Scientist: The target is a DUF4440 domain-containing protein from Tessaracoccus: MDKASGQDVVRLEKELLTSPTRANAARLELLFHPEFTEVGRSGRLWSRKQIIAGLLSEDEWPKVATEDWNVQELSHKVVMVTYQARQGLRVSRHVSIWIRGKAGLQLRYHHATIVPDVALSR

The starting nanobody, numbered sequentially, is: QVQLVESGGGSVQAGGSLRLSCAASGSTSNLFLMGWFRQAPGKEREGVAALDVRDGSTYYADSVKGRFTVSLDNAKNTVYLQMNSLKPEDTALYYCAAAEPTPGNDSRFYKYNYWGQGTQVTVSA

In silico complex, binder last:
Amino acid sequence: MDKASGQDVVRLEKELLTSPTRANAARLELLFHPEFTEVGRSGRLWSRKQIIAGLLSEDEWPKVATEDWNVQELSHKVVMVTYQARQGLRVSRHVSIWIRGKAGLQLRYHHATIVPDVALSR
Amino acid sequence: QVQLVESGGGSVQAGGSLRLSCAASGSTSNLFLMGWFRQAPGKEREGVAALDVRDGSTYYADSVKGRFTVSLDNAKNTVYLQMNSLKPEDTALYYCAAAEPTPGNDSRFYKYNYWGQGTQVTVSA
Repeated sequence: MDKASGQDVVRLEKELLTSPTRANAARLELLFHPEFTEVGRSGRLWSRKQIIAGLLSEDEWPKVATEDWNVQELSHKVVMVTYQARQGLRVSRHVSIWIRGKAGLQLRYHHATIVPDVALSR
Repeated sequence: QVQLVESGGGSVQAGGSLRLSCAASGSTSNLFLMGWFRQAPGKEREGVAALDVRDGSTYYADSVKGRFTVSLDNAKNTVYLQMNSLKPEDTALYYCAAAEPTPGNDSRFYKYNYWGQGTQVTVSA
């Protein structure tokens, strides 16, 4: 995988964790693929419209620590990134699928899974 | 839409036990996370324990592991915090909190949507 492409995907994923981008409608519309969907920590399936509306309605973002980043180019146009996030007492693992298109890299899919406390091994 | 009412606080000597209760009412069917927080005078509010309502997974701050147990009674919509081997450092106002999934709090981070008014726990030496 091209190092520049991997760094771009990680940077874009981290950008979606920040307050400025999560409150910027034009930036969110650019970053989210038209067919984007997400399964959240709750197991709920969310549409692109629901996710963008939800992000724009938030007025404060908790601090999130991230680690164990891994990036894999699954094909020329498809990049998968995985990582672990910690927020307060909760740990979750995440996968995102990014698509290379004419408008640049866009997030096609995101999935979060909660890591049970008793199953945590470092 | 969801109201949380804590009870069970009080004064106890070091080494004693207390059991806090948090009764949830209203539109509770969508709750997926319930937890306990505490705030001592002059300190920031901190997470103590949390429970995933759907699968029963529990989470604890390191300072209370082995001493505190969080549990849920689905029939009563009540979450409990059993506090054993209490220390003066556990003195604080204890809050119950709950979360329901929204795109903002379910996506890449979460925050609790609902908070109780708090119940005081005082542990004397």

Colleague: All structures and changes in binding here are computed predictions, not measurements.

Scientist: Binder Asp106 hydrogen-bonds to target Arg41, Ser42 and Trp46, while binder Phe109 lies against target Arg22, Trp61 and Pro62. What do D106R and F109I together do to engagement?

Colleague: Predicted engagement is weaker, so the starting design remains the baseline. The variant has no reliable placement, and the two substitutions' effects can't be separated.

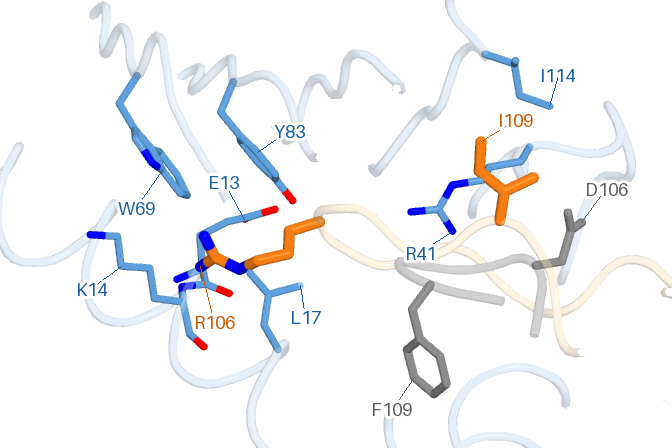
D106R and F109I overlaid on the earlier pose, with old side chains gray, new ones orange and target residues, including Leu17 and Arg41, blue. These views use one predicted model apiece and draw its polar contacts as dashes; the description keeps to bonds found in a majority of the models.

Scientist: Binder Gly104 only grazes target Arg22, Gly54 and Glu58. Is G104S predicted to gain affinity?

Colleague: Yes, predicted affinity improves, and G104S enters the baseline. The serine rests against target Gly54, Leu55 and Glu58 and hydrogen-bonds to Glu58. A small polar side chain probably fills unused space there, though salt bridges also shift elsewhere.

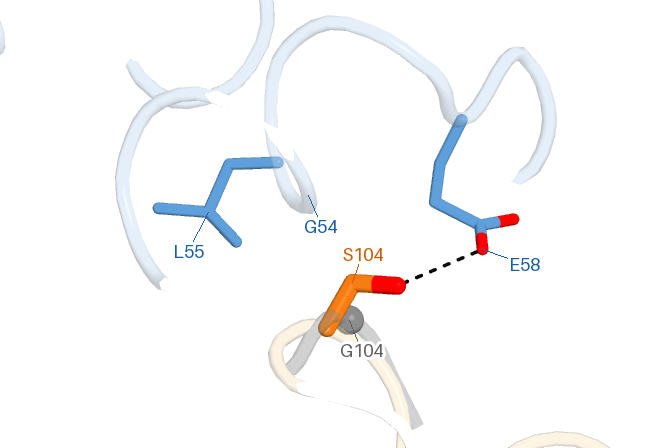
G104S with target Gly54, Leu55 and Glu58.

Scientist: Binder Asp106 hydrogen-bonds to the backbone of target Arg41 and Ser42. Will D106M let the binder engage more strongly?

Colleague: No, far less strongly in the prediction, so aspartate stays. No dependable pose emerges, plausibly because methionine can't replace the carboxylate's hydrogen bonds to that loop.

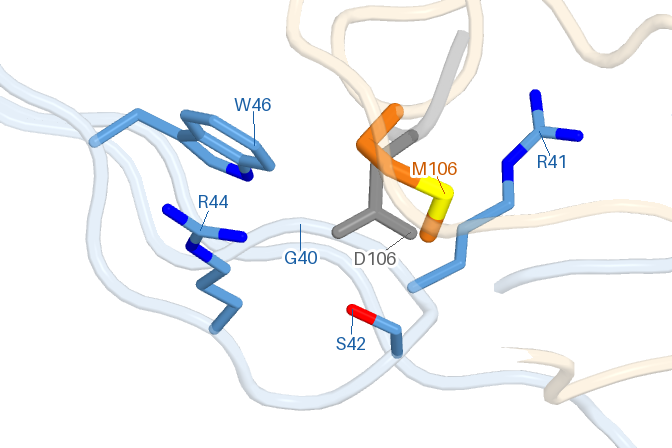
D106M with target Arg41, Ser42 and Trp46.

Scientist: Binder Ser107 hydrogen-bonds to target Glu38 and, through its backbone, Arg41. Should I expect S107N to boost binding?

Colleague: No, expect a decline, and the baseline keeps serine. Asparagine makes the same contacts, but neighbouring binder Arg108 loses its packing against target Leu16. The extra bulk may nudge the binder's CDR3 loop.

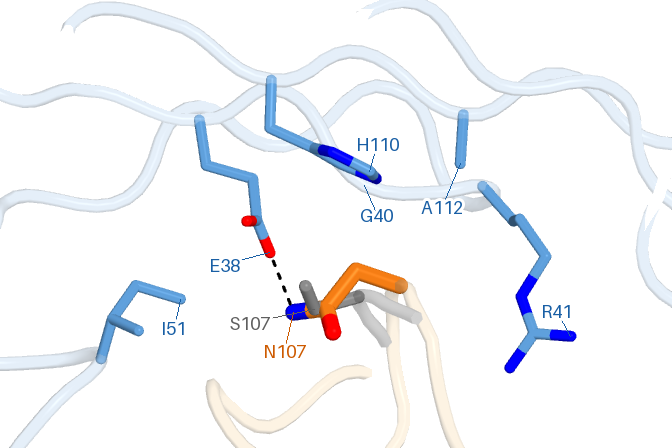
S107N with target Glu38, Arg41 and His110.

Scientist: Binder Ser104 touches target Gly54, Leu55 and Glu58. Does S104D raise, lower or preserve binding?

Colleague: It lowers predicted binding sharply and is dropped. Aspartate loses the contact with target Leu55 and the hydrogen bond to Glu58. It also puts a negative charge beside that glutamate, so repulsion is a likely cause.

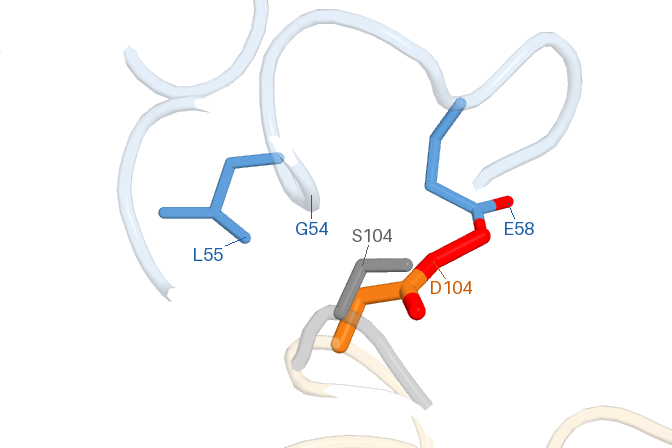
S104D with target Gly54, Leu55 and Glu58.

Scientist: Binder Phe32, in CDR1, brushes target Arg90, and binder Phe109 contacts target Arg22, Trp61, Pro62 and Val64. Predict the consequence of F32Y with F109L.

Colleague: Stronger engagement is predicted, and both join the baseline. The tyrosine still hardly reaches the target. The leucine gives up target Pro62 and a backbone hydrogen bond to Arg41, but gains Leu17 and Gln87. It may fit this partly hydrophobic pocket better, although neither substitution can be credited alone.

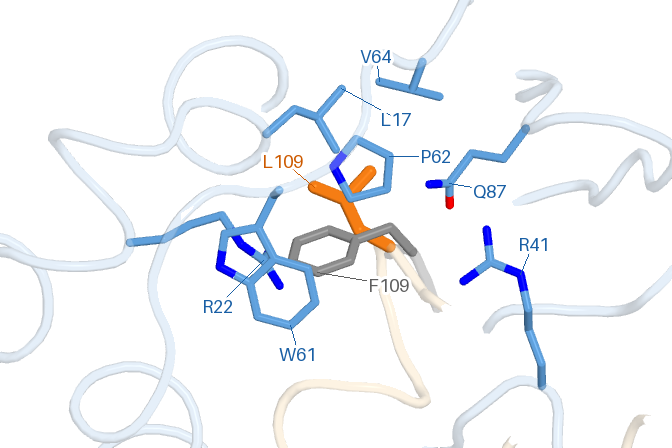
F109L with target Leu17, Arg22, Trp61, Val64 and Gln87.

Scientist: Binder Thr102 makes only glancing contact with target Trp46. Is T102D a predicted gain-of-affinity substitution?

Colleague: No, computed affinity falls steeply, so threonine stays. The design's position on the target is uncertain. A charge may be costly beside that aromatic ring, but so slight a contact doesn't explain the drop.

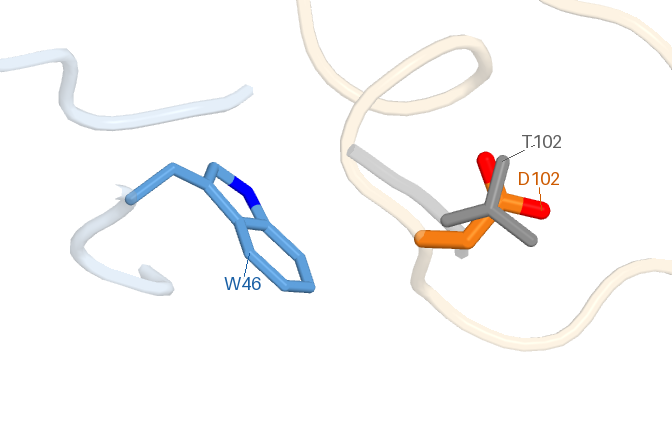
T102D with target Trp46.

Scientist: Binder Asp106 sits against target Gly40, Ser42 and Trp46, with hydrogen bonds to the loop's backbone. Will D106N let it engage more strongly?

Colleague: No, modelled engagement is far weaker, and the baseline stands. Asparagine keeps most contacts, but the side-chain hydrogen bonds to the backbone of target Arg41 and Ser42 disappear. Backbone NH groups need acceptors, so replacing a charged oxygen with an amide NH2 probably spoils the match despite the similar shape.

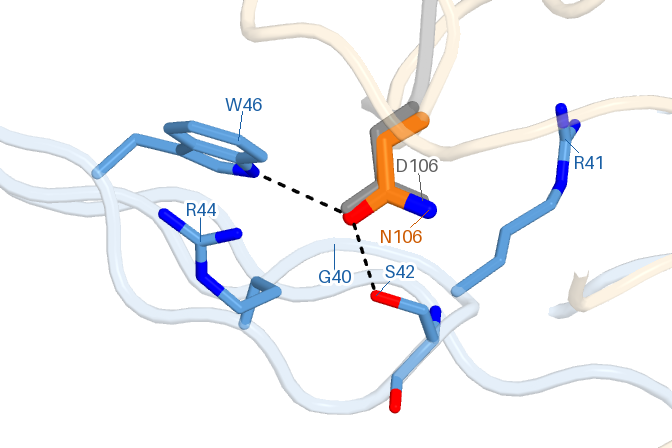
D106N with target Gly40, Arg41, Ser42 and Trp46.

Scientist: Binder Thr58, in CDR2, scarcely reaches target Asp117. Should I expect a boost from T58P?

Colleague: No, expect essentially no change, and it isn't carried forward. Proline's contact is equally faint, which suggests this side chain contributes little.

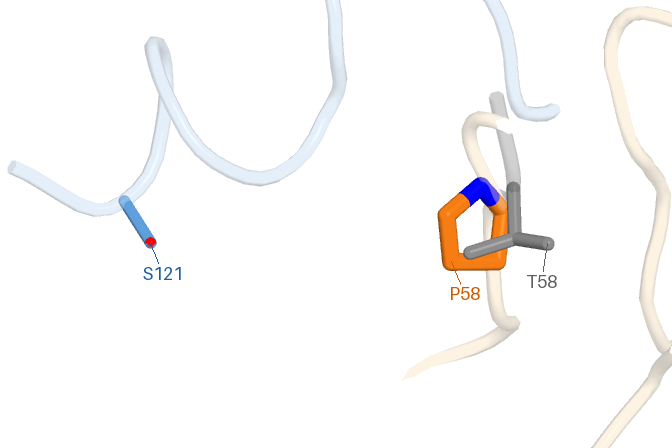
T58P with target Ser121.

Scientist: Binder Lys111 forms a salt bridge with target Glu58, hydrogen-bonds to the Glu60 backbone and lies along Trp61 and Pro62. Does K111F raise, lower or preserve binding?

Colleague: It greatly lowers predicted binding, so lysine stays. Phenylalanine instead meets target Arg41, Arg90, Val91 and Ser92. That packing apparently can't make up for the lost charge pairing and the contacts disturbed elsewhere.

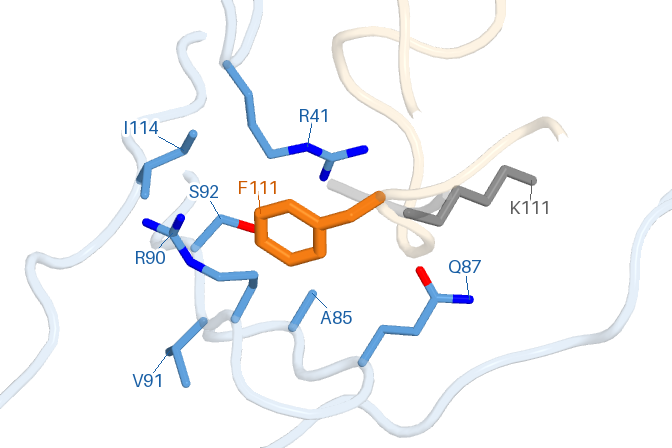
K111F with target Arg41, Arg90, Val91 and Ser92, the old binder overlaid on the new pose.

Scientist: Binder Tyr110 leans on target Arg41 and Gln87, and its backbone hydrogen-bonds to Gln87. Predict the consequence of Y110P.

Colleague: Much weaker engagement is expected, and the baseline holds. The design can't be placed with confidence. Proline has no backbone NH and restricts the chain's shape, so it may break that bond or distort CDR3.

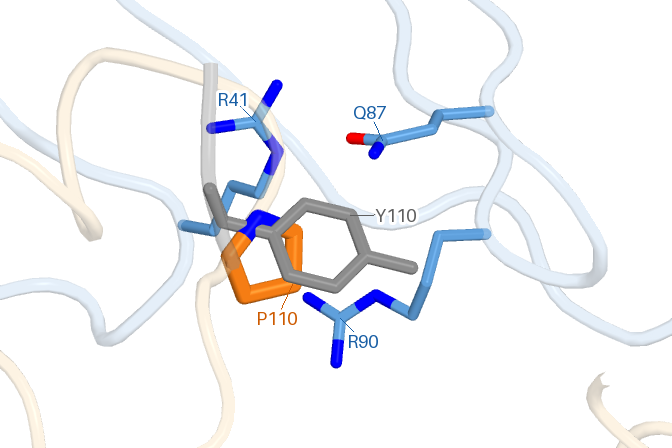
Y110P with target Arg41, Gln87 and Arg90.

Scientist: Binder Pro101 rests on target Ser42. Is P101L predicted to gain affinity?

Colleague: Yes, computed affinity improves, and P101L joins the baseline. Leucine touches the same serine, while binder Asp52 loses its salt bridge to target Arg90, so the contacts don't explain the gain. Removing proline's constraint might let the loop settle better.

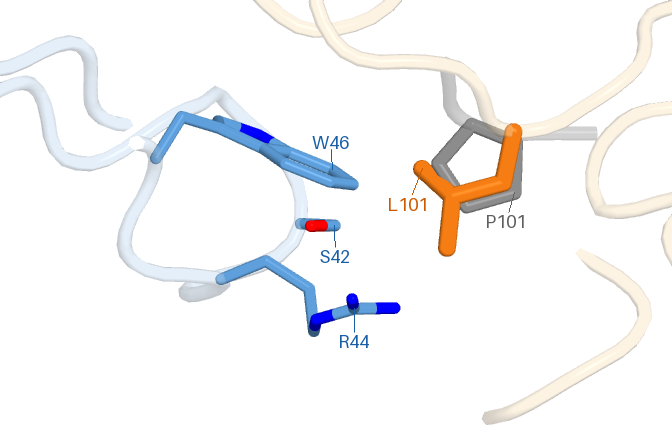
P101L with target Ser42, Arg44 and Trp46.

Scientist: Binder Asn30 and Asn113 have no lasting contact with the target. Will N30S with N113S strengthen engagement?

Colleague: No, predicted engagement is about as strong, and neither is kept. The serines make no consistent contact either, which probably explains it.

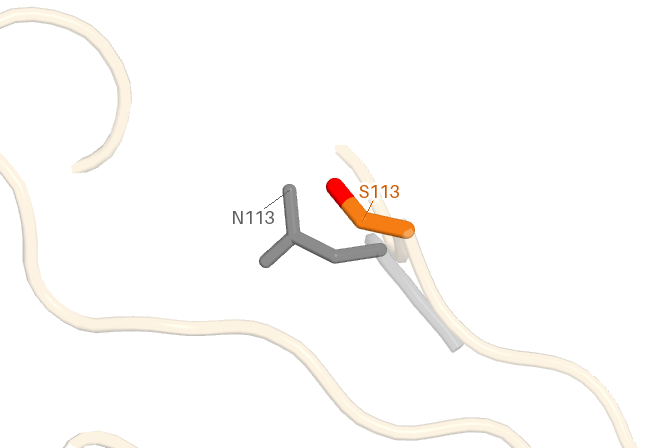
N113S, with no target residue near enough to draw.

Scientist: Binder Leu109 contacts target Leu17, Arg22, Trp61, Val64 and Gln87, while binder Tyr110 lies against target Arg41, Gln87 and Arg90. Should I expect L109I with Y110M to boost binding?

Colleague: No, expect about the same binding, so the baseline is unchanged. Isoleucine fills the same pocket, trading target Gln87 for Pro62. Methionine loses the ring's packing but keeps the backbone hydrogen bond to target Gln87. The backbone may matter more than the ring here, though the substitutions could offset each other.

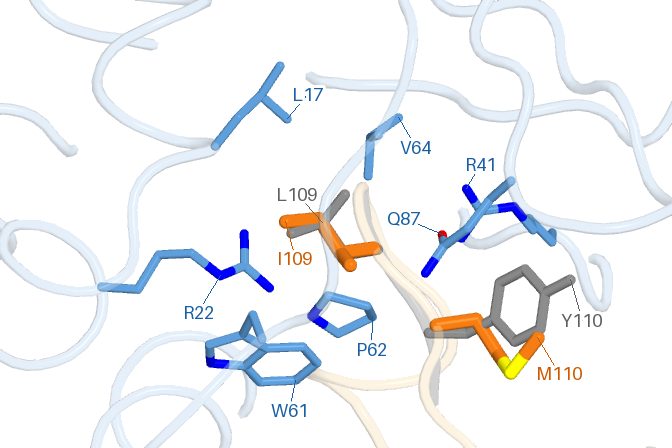
L109I and Y110M with target Leu17, Trp61, Gln87 and Arg90.

Scientist: Binder Asn113 makes no regular target contact. Does N113S alone raise, lower or preserve binding?

Colleague: It preserves predicted binding and isn't adopted. Serine also stays clear of the target. Binder Ser107 loses its backbone hydrogen bond to target Arg41, apparently at little cost.

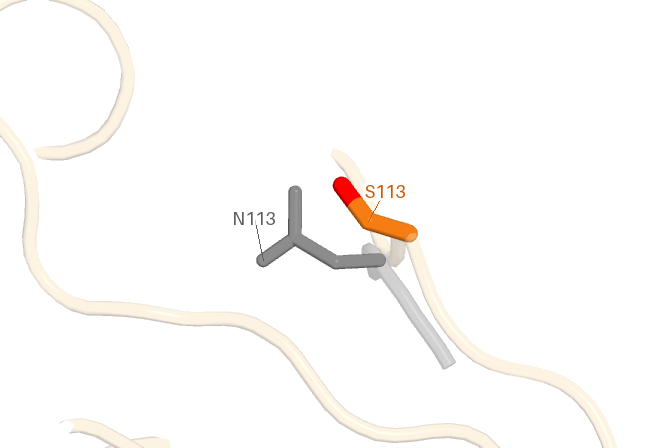
N113S, with no target residue within drawing range.

Scientist: Binder Arg54, in CDR2, touches target Ser42 and hydrogen-bonds to its backbone. Predict the consequence of R54G.

Colleague: Little change in engagement is expected, so arginine stays. Glycine loses those contacts, but binder Asp52 regains its salt bridge to target Arg90, and binder Ser104 its backbone hydrogen bond to target Arg22, which may compensate.

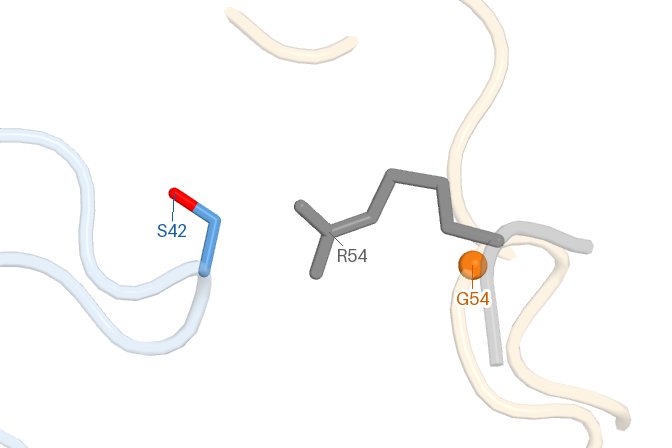
R54G with target Ser42.

Scientist: Which design is best overall?

Colleague: The one carrying F32Y, P101L, G104S and F109L. It is predicted to bind far better than the start, with a confidently modelled interface: QVQLVESGGGSVQAGGSLRLSCAASGSTSNLYLMGWFRQAPGKEREGVAALDVRDGSTYYADSVKGRFTVSLDNAKNTVYLQMNSLKPEDTALYYCAAAELTPSNDSRLYKYNYWGQGTQVTVSA

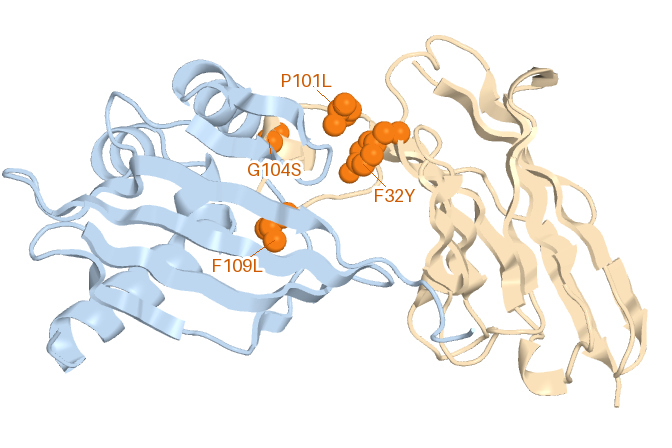
The whole final complex, target pale blue and binder pale orange, with side chains that differ from the start as orange spheres.

Scientist: What does this target want from a binder?

Colleague: The predictions favor an interface carried by CDR3. On the binder, that means aspartate at 106 for the backbone of target Arg41 and Ser42, small neutral serines at 104 and 107, and lysine at 111 opposite target Glu58. An aliphatic side chain at binder 109 suits the pocket around target Leu17 and Trp61, though it appears only in paired substitutions, and leucine is favored over proline at binder 101. Binder Arg108 pairs with target Glu13, and binder Tyr59 lies against target Arg90 and Ile114, but neither is varied.

The predictions disfavor replacing binder Asp106, even with asparagine, and disfavor aspartate at 102 or 104, asparagine at 107, proline at 110 and phenylalanine at 111. The substitutions tried at binder 30, 54, 58 and 113 make little predicted difference.